# A helical minibinder on the sheet of a HicA toxin

The surface this binder covers is a stretch of β-strands, their adjoining loops and the edge of a helix on a HicA family toxin, part of a type II toxin-antitoxin system from Actinomycetes.

Target sequence: MIKPTKRAELVKALLANGCTRLRDRGDHEVFACPCGKHMGPVPRHREITAGVCRSLIKQLSCLPEGWMPQ

Starting binder, 83 residues: HQRQRLIRRYLRLIQQYLRQRNPAKAARIIRLLFRFFPSDFTEETDDRFVNLFFDVLRQMQSQGKEAAAARLQQEFIFFYRNQ

A model of the two together, with the target as the first chain:
């Protein structure tokens, strides 16, 4: 069961898994996966909803299973 | 001002093509924005553009257009890395 996660922990996990920021302004930060073929938006809210977390897992499919902080 | 009105017009066109379930035409507008207005986005229009881009991508994927979606993603990544 995917649960909401703190944005700071999510961003830390993305960077630790080799993702890079494509865009760091506006309502969302956009991250690209290390393979260069996938990307996902991360809202700037303090807590990221479970739905957004599930979407990021699907979009960043080249990341290792279980990468999302829980 | 005139460039900003054109950008806003193109963003509305993307949205209209999404409503029509025509992400291929929406992607054509996205490519025009990359080509002709690469440095002209304000913070507001950039945010709208990114949101519309992900809507186009999701619609392509829902229609089984995986190769088109992959190509559009690679173009988006290239565009933002070269800003």
């Amino acid at each position: 069961m995917i649960k909401p996660t703190k944005r700071a922990e999510l961003v830390k996990a993305l960077l630790a898994n080799g993702c890079t920021r494509l865009r760091d302004r506006g309502d969302h930060e956009v991250f690209a996966c290390p393979c260069g073929k996938h990307m996902g938006p991360v809202p700037r809210h303090r807590e990221i909803t479970a739905g957004v977390c599930r979407s990021l897992i699907k979009q960043l499919s080249c990341l290792p299973e279980g990468w999302m902080p829980q | 001002h005139q460039r900003q009105r054109l950008i806003r017009r193109y963003l509305r066109l993307i949205q209209q093509y999404l409503r029509q379930r025509n992400p291929a035409k929406a992607a054509r507008i996205i490519r025009l924005l990359f080509r002709f207005f690469p440095s002209d986005f304000t913070e507001e229009t950039d945010d709208r553009f990114v949101n519309l881009f992900f809507d186009v991508l999701r619609q392509m994927q829902s229609q089984g257009k995986e190769a088109a979606a992959a190509r559009l993603q690679q173009e988006f990544i290239f565009f933002y890395r070269n800003q």

All structures and binding outcomes here are predictions, with no measurements behind them. Each trial edits the best design so far, the baseline, and is compared with it.

## Helix 3 and the target's R23–D27 stretch

Trial 1 makes D46→E in the binder's helix 3. The starting design has no reliable placement on the target, so D46 has no known partners. The predicted effect on binding is positive, and E46 enters the baseline. It forms salt bridges with the target's R23 and R25. The charge is unchanged, so the extra methylene probably supplies the reach.

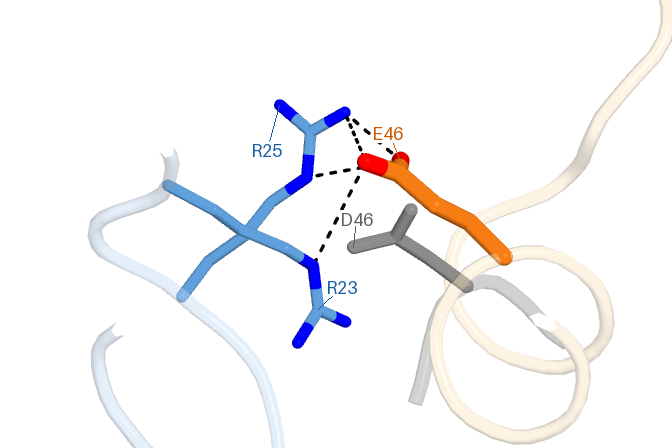
D46→E beside R23 and R25, with the old side chain gray, the new one orange and target residues blue. In every panel, a dashed line is a polar contact in that particular model; the description keeps to bonds found in a majority of the models.

Trial 2 makes D47→G. The aspartate pairs with the target's R23, lies against G26 and D27, and hydrogen-bonds to the D27 backbone despite their like charges. Relative to the baseline, the modeled interaction is much weaker, with no dependable pose. Glycine gives up the side chain and may also loosen the helix.

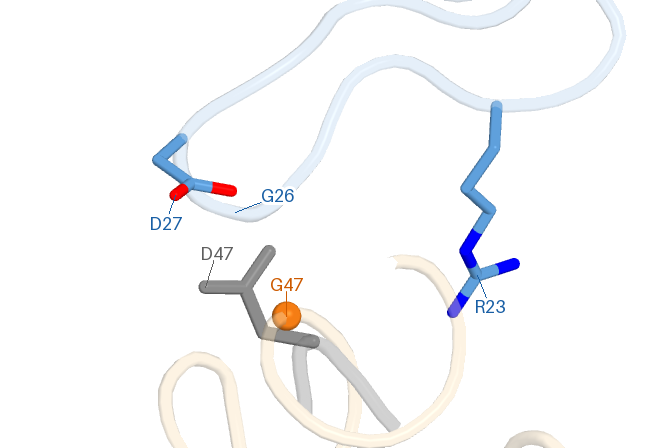
D47→G with target R23, G26 and D27.

Trial 3 combines E43→P, F54→Y and L57→D. E43 grazes the target's G26, F54 rests on V30, M39, G40 and P41, and L57 has no regular partner. The modeling suggests far looser binding, and the placement becomes uncertain. A helical proline, an added hydroxyl or a charge in place of leucine could each be responsible.

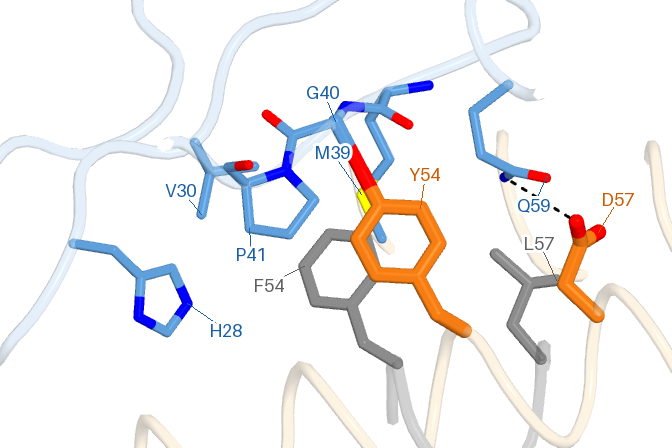
F54→Y and L57→D near target V30, M39, G40 and P41.

Trial 4 makes E43→K alone, reversing the charge that brushes the target's G26. The binder is expected to lose affinity. No clear pose emerges, but lysine is plausibly unwelcome so near the target's arginines.

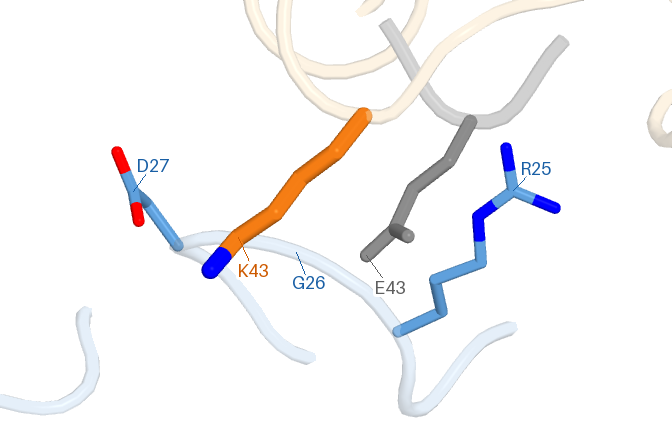
E43→K with target R25, G26 and D27.

Trial 5 makes E46→Q, at the partner of the target's R23 and R25. The prediction is severely impaired binding, without a settled pose. Glutamine keeps the length but not the charge; taken with trial 1, this suggests the position needs both.

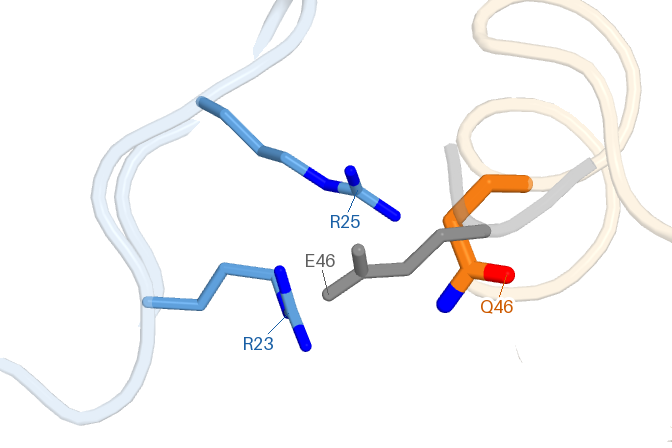
E46→Q with target R23 and R25.

## Helices 3 and 4 across the strands

Trial 6 joins F54→I with Q73→D and F76→I in helix 4. All three original residues touch the target's M39; F54 also covers V30, G40 and P41, and Q73 hydrogen-bonds to the M39 backbone. The computed effect is strongly negative, leaving the binder's position unresolved. Shortening several side chains around one methionine may leave it poorly covered.

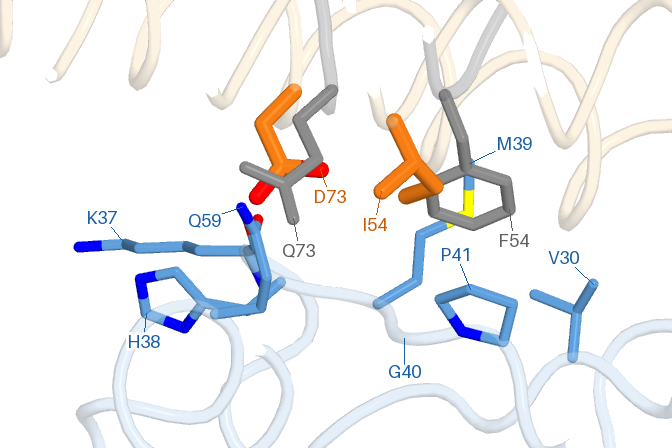
F54→I and Q73→D around target V30, M39, G40 and P41.

Trial 7 pairs E46→D with N51→R. E46 bridges the target's R23 and R25, while N51 hydrogen-bonds to H28. The predicted interaction is weaker than the baseline's, and no pose can be trusted. Undoing trial 1 could explain this by itself, so the arginine's contribution is unknown.

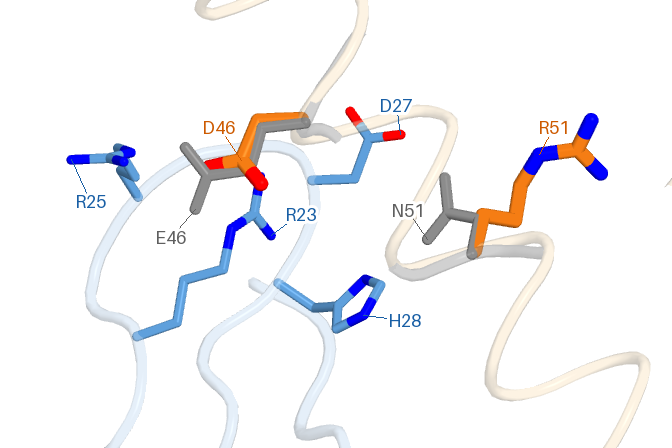
E46→D and N51→R, laid onto the earlier design's pose, near target R23, R25 and H28.

Trial 8 makes E66→I and Y80→D. E66 has no consistent target contact, whereas Y80 leans on the target's L22 and R23. The modeled binding loosens greatly and the docking is ambiguous. A small carboxylate is a poor substitute for a ring against leucine, though E66→I may share the blame.

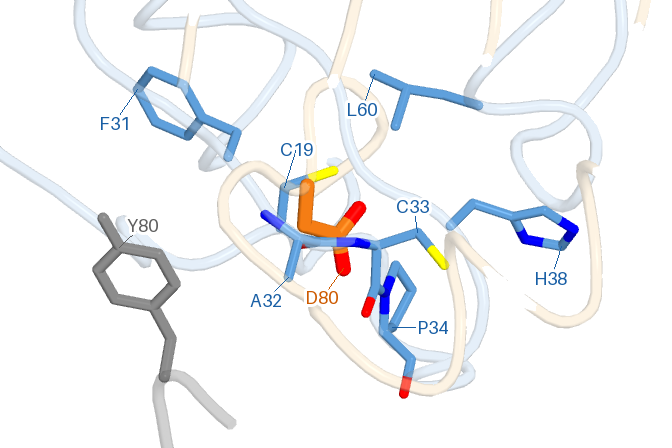
Y80→D, laid onto the earlier design's pose, with target residues including F31, A32, C33 and P34.

Trial 9 combines Q61→M, Q73→H and F76→W. Q61 has no steady partner, Q73 touches the target's M39 and bonds to its backbone, and F76 also meets M39. A large loss of affinity is predicted, with no convincing pose. The new rings might crowd the methionine, but no edit is isolated.

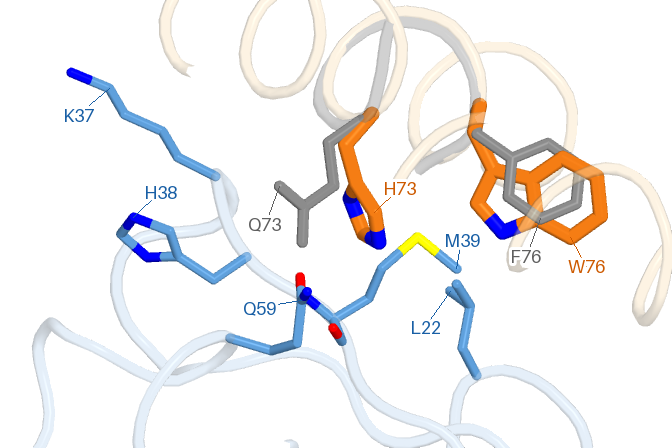
Q73→H and F76→W, laid onto the earlier design's pose, near target K37, H38 and M39.

Trial 10 makes Q74→D, where the glutamine lies against the target's K37. Binding is computed to be impaired, and the placement is unclear. An acid beside lysine looks attractive, and the contacts do not explain the loss; aspartate's poor helix propensity is one possibility.

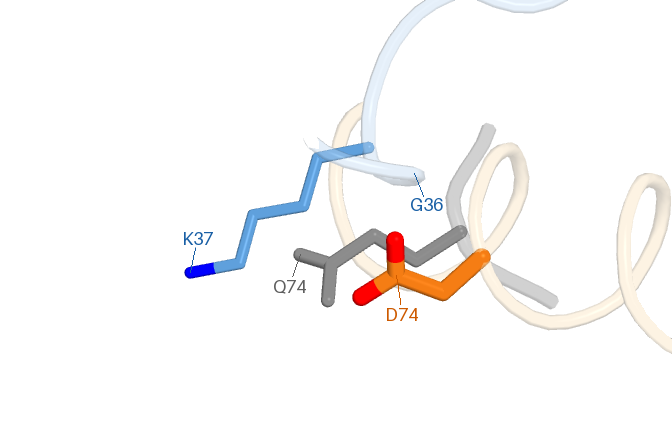
Q74→D with target G36 and K37.

Trial 11 makes F53→M, F76→W and R81→W. Both phenylalanines contact the target's M39, while R81 hydrogen-bonds to T20 and rests on L22. The predicted effect is sharply negative, with no reliable pose. As in trial 9, W76 may be too bulky, but again it comes with other edits.

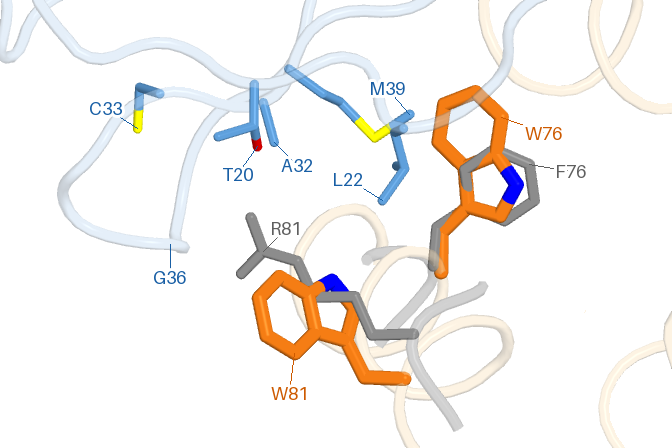
R81→W and F76→W, laid onto the earlier design's pose, near target T20, L22 and M39.

## The target's histidines and the M39 patch

Trial 12 pairs N51→D with A70→E. N51 hydrogen-bonds to the target's H28, and A70 makes no lasting contact. The modeled interaction becomes much stronger, and both edits join the baseline. D51 only skims H28, while E70 gains a hydrogen bond to H38. That bond may help, as may extra negative charge facing a basic target, but the edits cannot be credited separately.

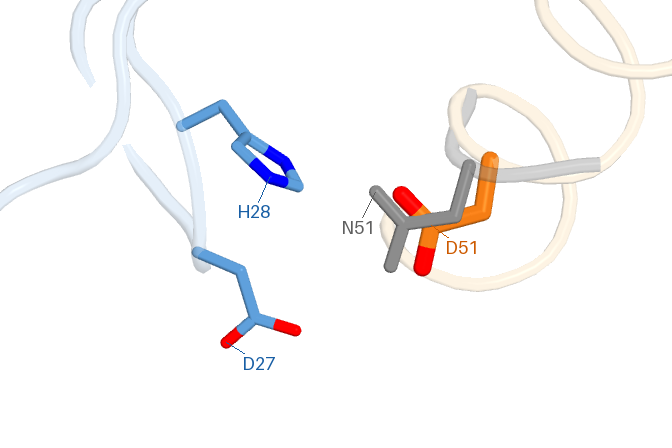
N51→D with target D27 and H28.

Trial 13 combines E43→D, V50→I and F76→V. E43 grazes the target's G26, V50 touches R23, and F76 touches M39. The modeled complex suggests tighter binding, and all three carry forward. D43 forms a salt bridge with R25, I50 reaches V30 as well as R23, and V76 still meets M39. The binder's Q73 picks up H38, while Y80 loses a hydrogen bond to R23. Better charge pairing and fuller packing could both contribute.

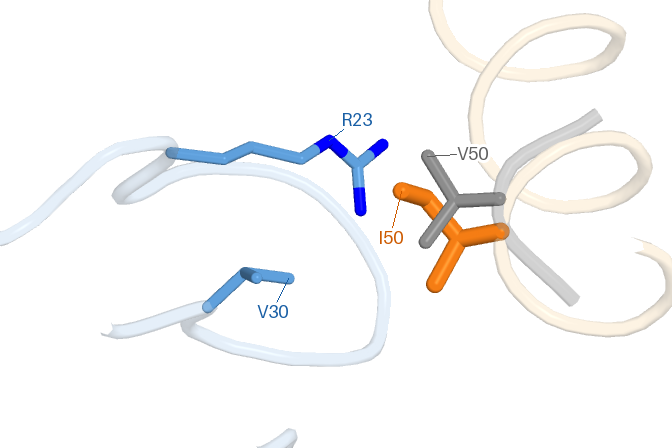
V50→I with target R23 and V30.

Trial 14 makes D43→E, Q61→E and I77→Y. In this baseline D43 pairs with the target's R25, Q61 hydrogen-bonds to Q59, and I77 nestles among L22, A32, G36, K37 and M39. Expected affinity falls steeply. E43 trades the salt bridge for contact and a backbone hydrogen bond with G26, E61 disengages, and Y77 keeps only L22, A32 and G36. The binder's F54 gains Q59, but E70 loses its bond to H38 and Q73 leaves K37 and H38. Tyrosine may be prying helix 4 off that loop, although the other edits also forfeit contacts.

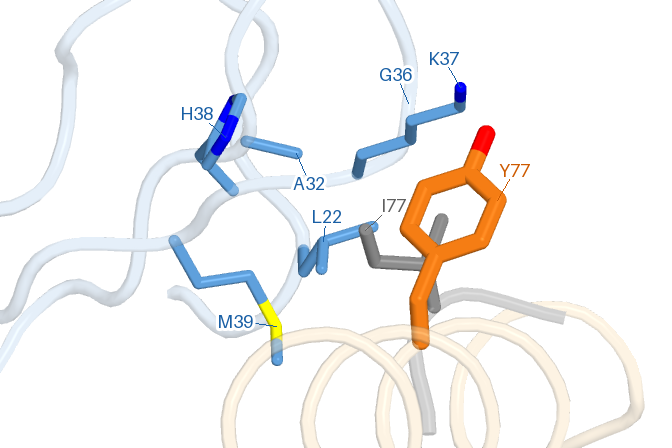
I77→Y among target L22, A32, G36, K37, H38 and M39.

Trial 15 combines I50→K, F54→W and R81→Q. I50 contacts the target's R23 and V30, F54 covers M39, G40 and P41, and R81 engages T20 and L22. The calculation gives badly impaired binding and no definite pose. Lysine beside R23 is a likely liability, and tryptophan may overfill its site.

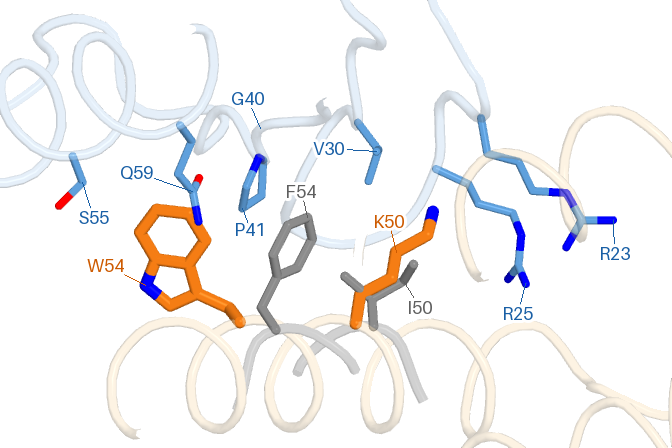
F54→W and I50→K near target R23, V30, G40 and P41.

Trial 16 makes F54→M alone, replacing the ring over the target's M39, G40 and P41. The predicted effect is about neutral, so the baseline keeps F54. Methionine touches P41 and Q59, while the binder's I50 gains P41, and D43 gains G26 and a backbone hydrogen bond with R23. A flexible hydrophobe apparently suffices, perhaps because its neighbors compensate.

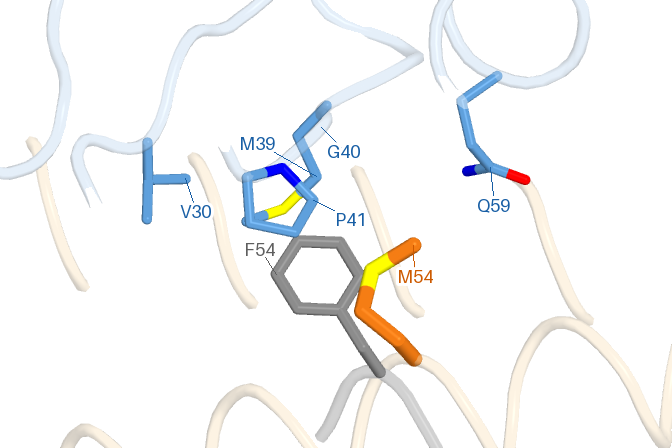
F54→M with target M39, G40, P41 and Q59.

## Helix 4 along the target's G36–H38 loop

Trial 17 makes Q73→N. The glutamine lies along the target's K37, H38 and M39, hydrogen-bonding to the M39 backbone and to Q59. The computed interaction is weaker than the baseline's. Asparagine keeps the packing but bonds to the K37 backbone instead; the binder's E70 loses its bond to H38, and I77 loses K37. The shorter amide probably cannot reach the original partners.

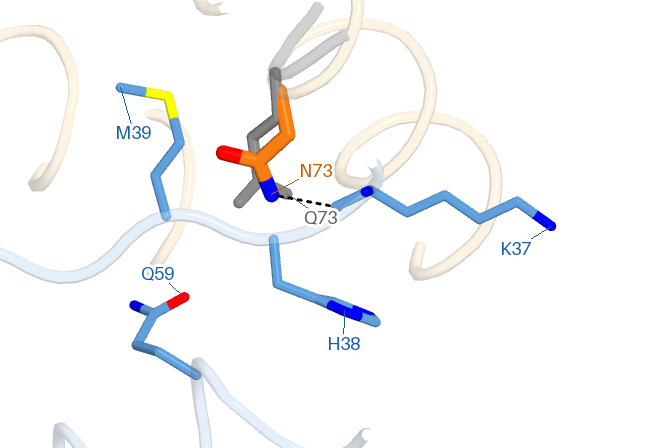
Q73→N with target K37, H38, M39 and Q59.

Trial 18 joins V76→Y in helix 4 with D47→R and F53→W in helix 3. V76 and F53 touch the target's M39, while D47 pairs with R23 and engages G26 and D27. The modeling suggests much looser binding, with no assured placement. Arginine would repel R23, and the larger side chains could crowd M39.

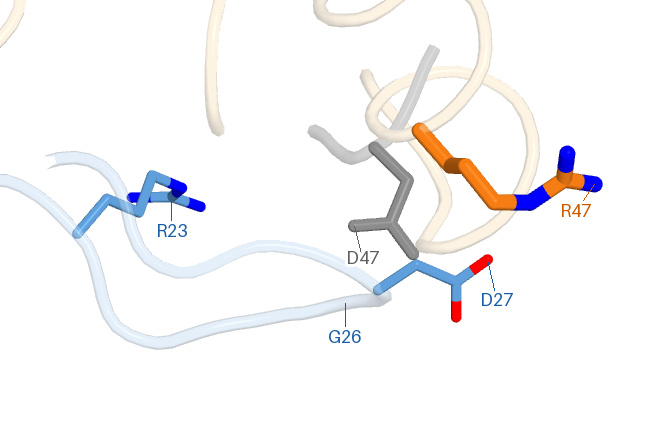
D47→R with target R23, G26 and D27.

Trial 19 makes Q74→A and F79→V. Q74 rests on the target's K37, and F79 has no regular partner. Predicted affinity is on a par with the baseline, and neither edit is kept. A74 just brushes G36, and V79 remains uninvolved. The K37 contact thus seems dispensable, suggesting that trial 10 reflects aspartate's own drawbacks.

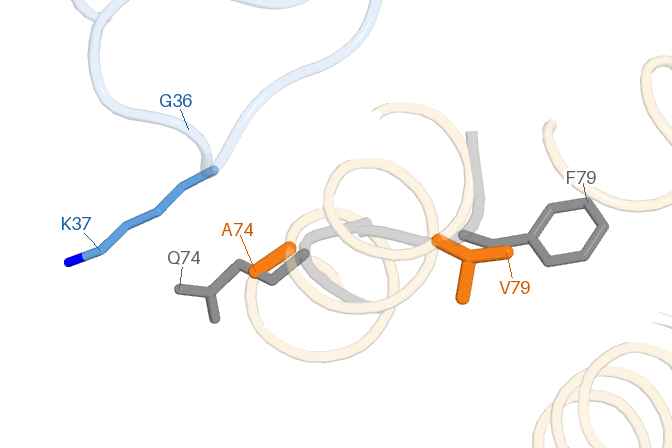
Q74→A and F79→V with target G36 and K37.

## What the target wants

The best design comes from trial 13 and carries E43→D, D46→E, V50→I, N51→D, A70→E and F76→V. It has a confidently modeled interface and is predicted to bind far better than the start.

Final binder: HQRQRLIRRYLRLIQQYLRQRNPAKAARIIRLLFRFFPSDFTDETEDRFIDLFFDVLRQMQSQGKEAAAERLQQEVIFFYRNQ

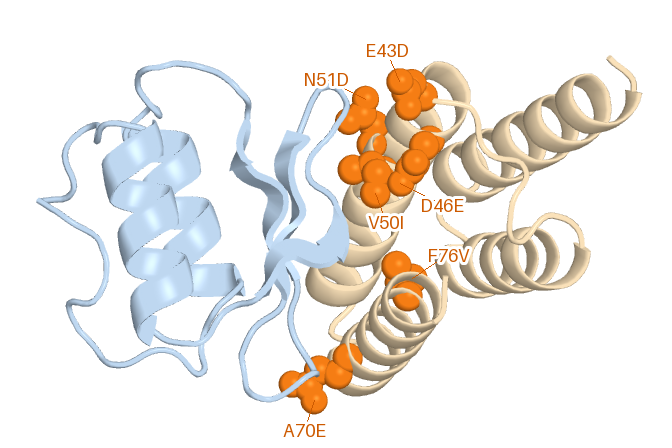
The whole final complex, target pale blue and binder pale orange, with side chains that differ from the start as orange spheres.

The predictions favor acids on helix 3 facing the target's R23 and R25: aspartate at binder positions 43 and 47, and specifically glutamate at 46. Across the strands they favor hydrophobic cover, with I50 on the target's V30, F53 and V76 on M39, and phenylalanine or methionine at 54 over P41. On helix 4, the binder's I77 fits between the target's L22 and M39, while Y80 and R81 cover L22.

The favored polar contacts come from side chains with reach: the binder's Q73 to the target's M39 backbone and Q59, Q61 to Q59, and E70 to H38. E70 and D51 are supported only as a pair.

The predictions argue against a positive charge at binder position 43, removing the acid at 46 or 47, asparagine at 73 and aspartate at 74. Bulkier aromatics around the target's M39 and basic residues at binder positions 47, 50 and 51 also look unfavorable, though that evidence comes only from combined edits.